# Substitutions in an antibody Fv against copper resistance protein C

The binder covered a surface of bacterial copper resistance protein C made of two loop segments and a stretch of strand with its adjoining loop. Acidic and basic side chains lay there among leucines, a proline and a phenylalanine.

Target sequence: MSILNIRSFWTKLSALVVLFVGMSCQQALAHAHLKDQTPAENTTIETAPQAITLSFSERIELGFSQVKLIGPEKSAVKTGKLALDPETKTQLILPVEGQLVAGKYRVDWSVLSVDGHKTKGVYSFTVR

Starting Fv: VH: QITLKESGPTLVKPTQTLTLTCTFSGFSLATSRVINSWIRQPPGKALEWLASILYDDLKRYNPSLKSRLTVTKDTSKNQVVLTMTNMDPVDTATYYCARRKQYDRVYWGQGTLVTVSS VL: DIQMTQSPSSLSTSVGDRVTITCRASQDIQDILAWYQQKPGKAPKLLIYDASKLASGVASRFSGSGSGTDFTFTISSLQPEDVATYFCQQLGSQPSTFGQGTKLEIK

Modelled complex:
Amino acid sequence: MSILNIRSFWTKLSALVVLFVGMSCQQALAHAHLKDQTPAENTTIETAPQAITLSFSERIELGFSQVKLIGPEKSAVKTGKLALDPETKTQLILPVEGQLVAGKYRVDWSVLSVDGHKTKGVYSFTVR
Amino acid sequence: QITLKESGPTLVKPTQTLTLTCTFSGFSLATSRVINSWIRQPPGKALEWLASILYDDLKRYNPSLKSRLTVTKDTSKNQVVLTMTNMDPVDTATYYCARRKQYDRVYWGQGTLVTVSS
Amino acid sequence: DIQMTQSPSSLSTSVGDRVTITCRASQDIQDILAWYQQKPGKAPKLLIYDASKLASGVASRFSGSGSGTDFTFTISSLQPEDVATYFCQQLGSQPSTFGQGTKLEIK
């Protein structure tokens, strides 16, 4: 199970929560978890990104992974082919093709790490 | 030393169901985080991926064959099992099991030839 | 499905020669491509992964290059033990698919 989608909430809860999570995370060392994304969760951006990027803690199996970008009011968004960064293969890159209208966007992601574990999550960002 | 061995029938009649077993030695399916795959090679043709089963029992199948394939894992016997229904002469091939944990090393079984004929 | 077109289908050359084999993917697969060696009656042996990285325990005379759709496998100086069939595998898209192989022989 991935705990990556609780990042913004947990950064405010303090060292006590970090201590308990640290002890629990020893059992999940083999699972990919989301370390970073662009655009970042719950941010507002002025300019449409050229791509959605998701950075993970270990190598991702591209052929078993999916990233969906859903526009405002569940509208379809034109995207390119999902790719991995060539150096480490720990970052998924979803090219954004065309203009993004203002509104709230949702990113649904599902990845498979090279050790065979599946992790998934959802986050949002806003274009002004 | 990690080894894989395919076992099962070498001759199957059309319409019958093929069941193949891959038995692993040198590591434990119960504790090893690996991807196990079945691949076949028809005589004189390219290899074809059939199915994979993952550490947490997630299964993936070749879409062109999905309705005919089932892959399962028996960690108590250290085995992965492939079942393929409605066999046809075009399914005659050498069937391999394979195991990958890291990209730089893949272990394959020796393969077993399965002939489908009346 | 992504088709892998491999060439040549067979090749006969001399010990010490440089050998070049190519694979072309019908769609961009980045560099997520493996090269295998298969001898008659034997399981495939991984030589190259991620298009250019040498697999564990593989001799340095084997190399690979390319990205996107065009890939090259090279043996810098052919040895007698290199007689085999060589093929590529793409792992960038499901289902994973293979080239039909290049049979390598010594004159």

Binder residues carry H: for the heavy chain or L: for the light chain, and target residues have no prefix. Numbering is sequential along each chain rather than by an antibody scheme. All structures and outcomes were computed, and would need experiments to confirm them. Each candidate was made from the incumbent, the best design up to that point, and compared with it.

## L:I32->W

With L:I32->W in CDR-L1, the candidate scored far below the starting design. Isoleucine had rested against target L62, whereas the tryptophan variant could not be placed reliably. The indole may have been too bulky, but there were no dependable contacts to show this.

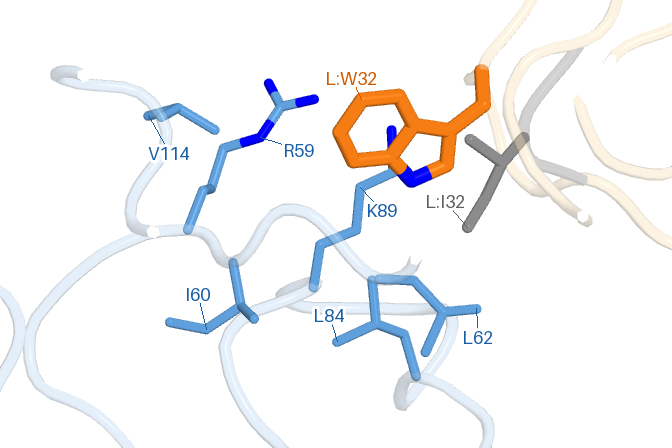
L:I32->W near target R59, L62, L84 and K89, with the old side chain gray, the new one orange and target residues blue. The close-ups each come from a single predicted structure, whose polar contacts are dashed; the text counts only contacts that most of the models share.

## H:L58->D and L:Q30->I

Together, H:L58->D and L:Q30->I came out ahead in the prediction and were carried forward. In CDR-H2, leucine had merely lain against K118, while aspartate formed a salt bridge with it. In CDR-L1, isoleucine gave up glutamine's contact with A83 and its hydrogen bond to the L84 backbone, packing instead against L84 and P86. Charge pairing, a nonpolar match to the loop, or both could explain the gain.

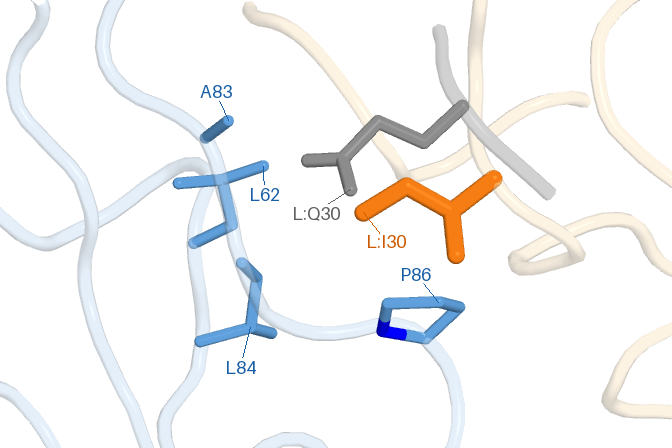
L:Q30->I beside target A83, L84 and P86.

## H:Y55->W

The CDR-H2 substitution H:Y55->W ranked better and entered the incumbent. Tyrosine had touched K118 and hydrogen-bonded to its backbone; tryptophan bonded to the backbone of G116 instead. The indole may have suited this strand better, although an exchange of hydrogen bonds did not clearly explain the gain, especially as H:R33 lost its bond to H117.

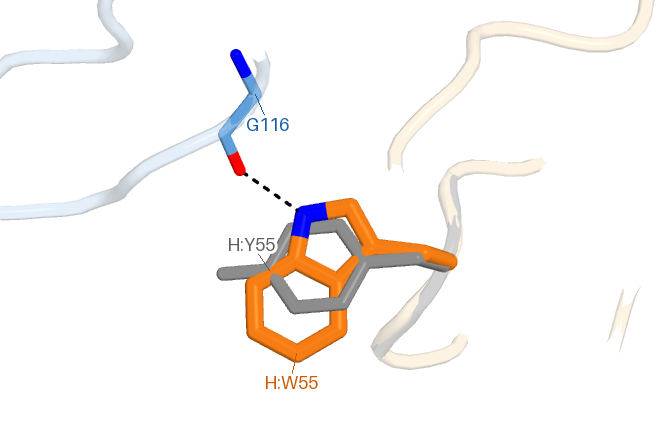
H:Y55->W beside target G116, with the old binder laid onto the new pose.

## L:D31->N

L:D31->N in CDR-L1 scored below the incumbent. The salt bridge from aspartate to K89 became a hydrogen bond from asparagine. Because these side chains are nearly the same size, the comparison suggested that the negative charge itself mattered.

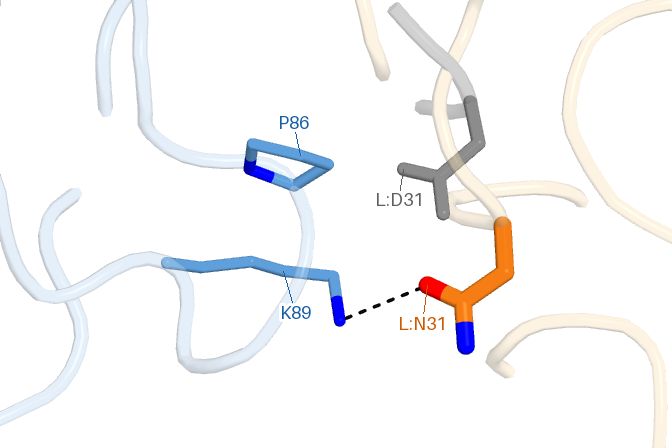
L:D31->N with target P86 and K89.

## L:D28->W and L:Q94->T

The candidate pairing L:D28->W with L:Q94->T came out behind. L:D28 had made a backbone hydrogen bond with K81, but tryptophan found no lasting partner. In CDR-L3, glutamine had lain against G63, which the shorter threonine only grazed. L:Q27 also lost its bond to K81. Either substitution could have been responsible.

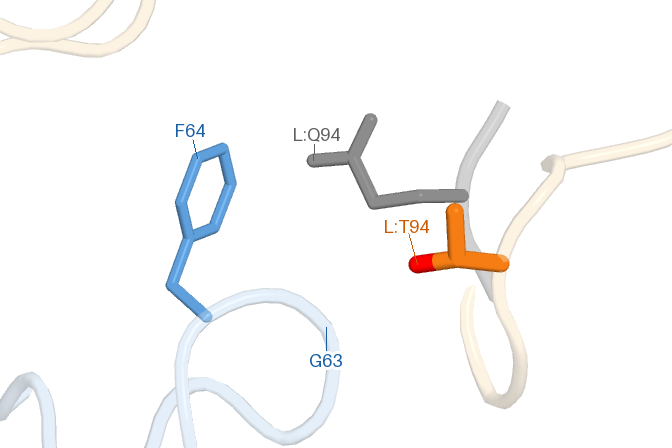
L:Q94->T near target G63 and F64.

## H:Q102->K and L:D31->W

Combining H:Q102->K with L:D31->W gave a candidate that ranked far worse. Position H:102, in CDR-H3, made only glancing contact before and after. Tryptophan at L:31 reached P86 but sacrificed the salt bridge to K89, echoing the loss seen with asparagine. The added lysine may also have contributed, since its neighbours H:K101 and H:Y103 lost contact with D115 and V114, respectively.

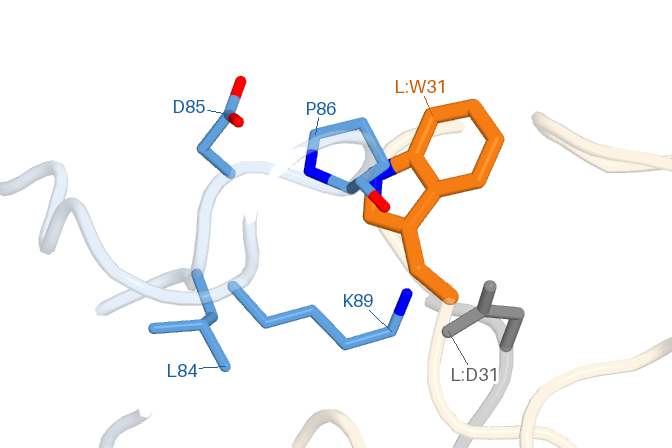
L:D31->W by target L84, D85, P86 and K89.

## L:G92->Y

L:G92->Y in CDR-L3 scored far above the incumbent and was kept. Glycine had scarcely reached L62. Tyrosine packed against that leucine and hydrogen-bonded to the L84 backbone, linking both target loops. Its ring probably filled vacant space while presenting a hydroxyl to the main chain. Elsewhere, H:W55 traded its hydrogen bond for packing against L112 and G116.

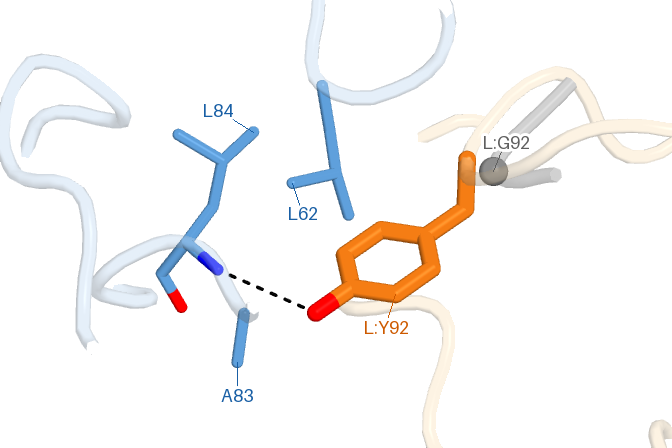
L:G92->Y with target L62, A83 and L84.

## H:W55->S and L:I32->L

The prediction put H:W55->S with L:I32->L behind the incumbent. Serine only brushed G116, where tryptophan had covered both it and L112. Leucine at L:32 touched K89 just as isoleucine had, though L:Y92 lost its bond to the L84 backbone. Removing the indole was a plausible cost, but an effect of leucine's different branching could not be excluded.

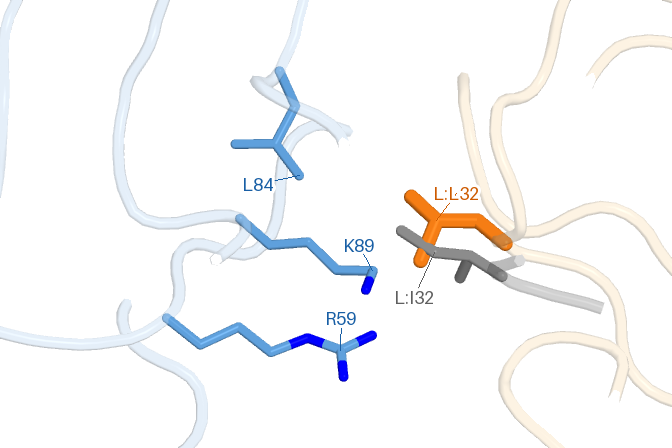
L:I32->L near target R59, L84 and K89.

## H:Y103->F

H:Y103->F in CDR-H3 ranked about level with the incumbent, so tyrosine stayed. Phenylalanine preserved the packing against R59, E61 and V114 but lacked the hydroxyl that had bonded to E61. The ring therefore seemed to do most of the work, perhaps because E61 already had a charged partner in H:R100.

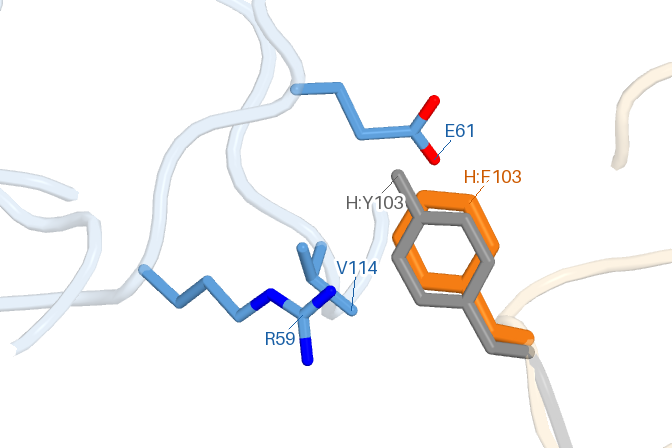
H:Y103->F with target R59, E61 and V114.

## H:L54->Y

In CDR-H2, H:L54->Y came out far behind. Leucine had rested on F64; tyrosine also reached L112, G116 and K118 and bonded to the G116 backbone. However, H:R33 lost its own bond to that backbone, and H:W55 lost its packing against L112 and G116. The larger residue apparently gained its contacts by displacing neighbours that had served the interface better.

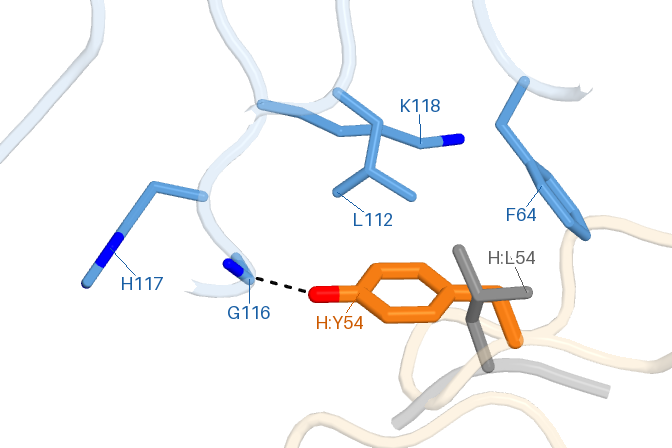
H:L54->Y among target F64, L112, G116 and K118.

## H:R100->I and L:Q94->G

The candidate carrying H:R100->I and L:Q94->G scored far below the incumbent. The CDR-H3 arginine had formed a salt bridge with E61, and the glutamine had touched G63 and bonded to its backbone. Neither replacement held on to the target. Depriving E61 of its countercharge was probably costly, although the two losses were not separated.

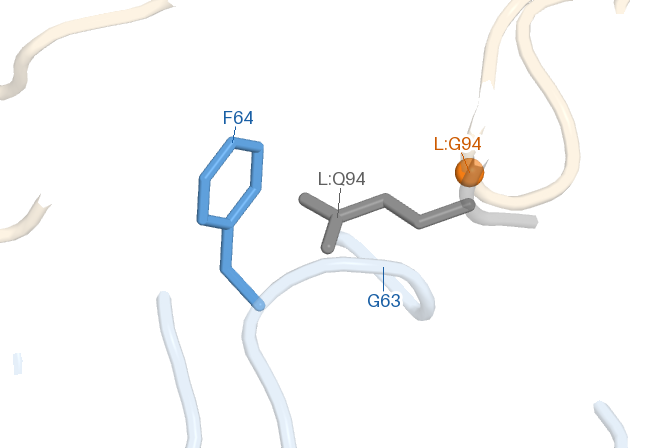
L:Q94->G near target G63 and F64.

## L:S93->N and L:Q94->L

L:S93->N and L:Q94->L, adjacent in CDR-L3, ranked better as a pair and were both retained. Asparagine reached L62, whereas serine had made no stable contact. Leucine gave up the hydrogen bond to the G63 backbone but lay against both G63 and F64. Fuller coverage of this largely nonpolar stretch may have outweighed the lost bond, though neither substitution could be credited alone.

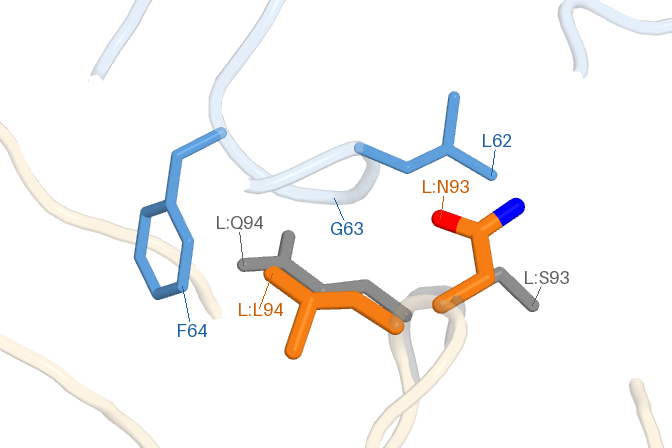
L:S93->N and L:Q94->L along target L62, G63 and F64.

## L:Y92->G and L:N93->S

Restoring two starting residues through L:Y92->G and L:N93->S left the candidate far behind in the prediction. Glycine lost tyrosine's packing against L62 and L84 and its bond to the L84 backbone. Serine lost asparagine's contact with L62 and only skimmed K81. Given the earlier single substitution at L:92, the missing tyrosine probably accounted for much of the drop.

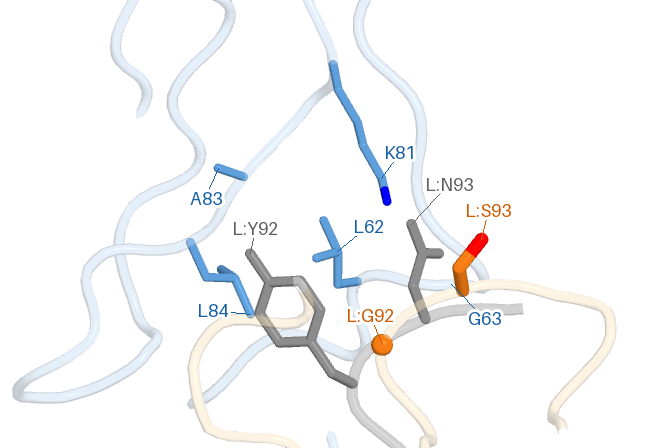
L:Y92->G and L:N93->S with target L62, G63, K81 and L84.

## L:I30->L

L:I30->L in CDR-L1 scored about the same as the incumbent, which was left unchanged. Leucine kept isoleucine's contacts with L84 and P86 but no longer touched K89. Either branched nonpolar side chain seemed adequate for this patch.

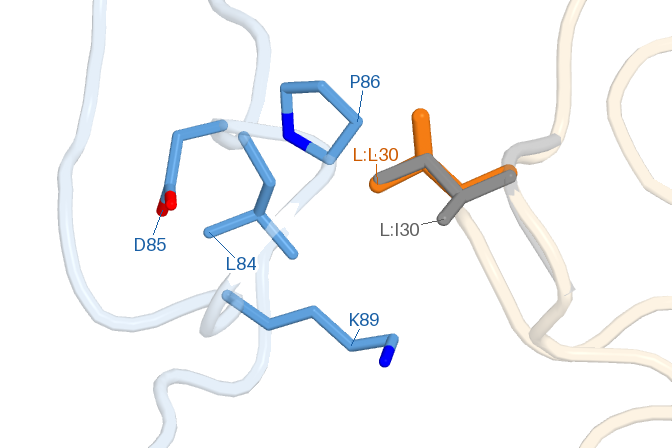
L:I30->L beside target L84, P86 and K89.

## The best design and what the target favors

The best design ranked far better than the start, and its interface was predicted with confidence. It carried H:Y55->W, H:L58->D, L:Q30->I, L:G92->Y, L:S93->N and L:Q94->L.

Final Fv: VH: QITLKESGPTLVKPTQTLTLTCTFSGFSLATSRVINSWIRQPPGKALEWLASILWDDDKRYNPSLKSRLTVTKDTSKNQVVLTMTNMDPVDTATYYCARRKQYDRVYWGQGTLVTVSS VL: DIQMTQSPSSLSTSVGDRVTITCRASQDIIDILAWYQQKPGKAPKLLIYDASKLASGVASRFSGSGSGTDFTFTISSLQPEDVATYFCQQLYNLPSTFGQGTKLEIK

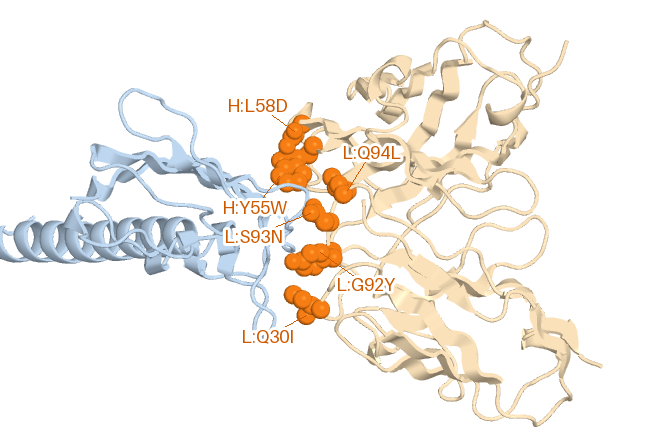
The whole final complex, with the target pale blue, the binder pale orange and side chains that differ from the start as orange spheres.

The predictions favored aromatic side chains at two positions that were each tested alone: tyrosine at L:92, spanning L62 and L84, and tryptophan at H:55, over L112 and G116. They also favored complementary charges, most clearly aspartate at L:31 facing K89. Paired substitutions gave less direct support to aspartate at H:58 for K118 and arginine at H:100 for E61.

Around these positions, the better-ranked designs placed isoleucine or leucine at L:30 against L84 and P86, asparagine at L:93 against L62, and leucine at L:94 against G63 and F64. At H:103, tyrosine and phenylalanine served about equally.

The predictions argued against breaking the salt bridges, trimming H:55, L:92 or L:94 to small residues, and putting tryptophan at L:32 or tyrosine at H:54. Added bulk appeared useful where it reached uncovered target surface without displacing its neighbours.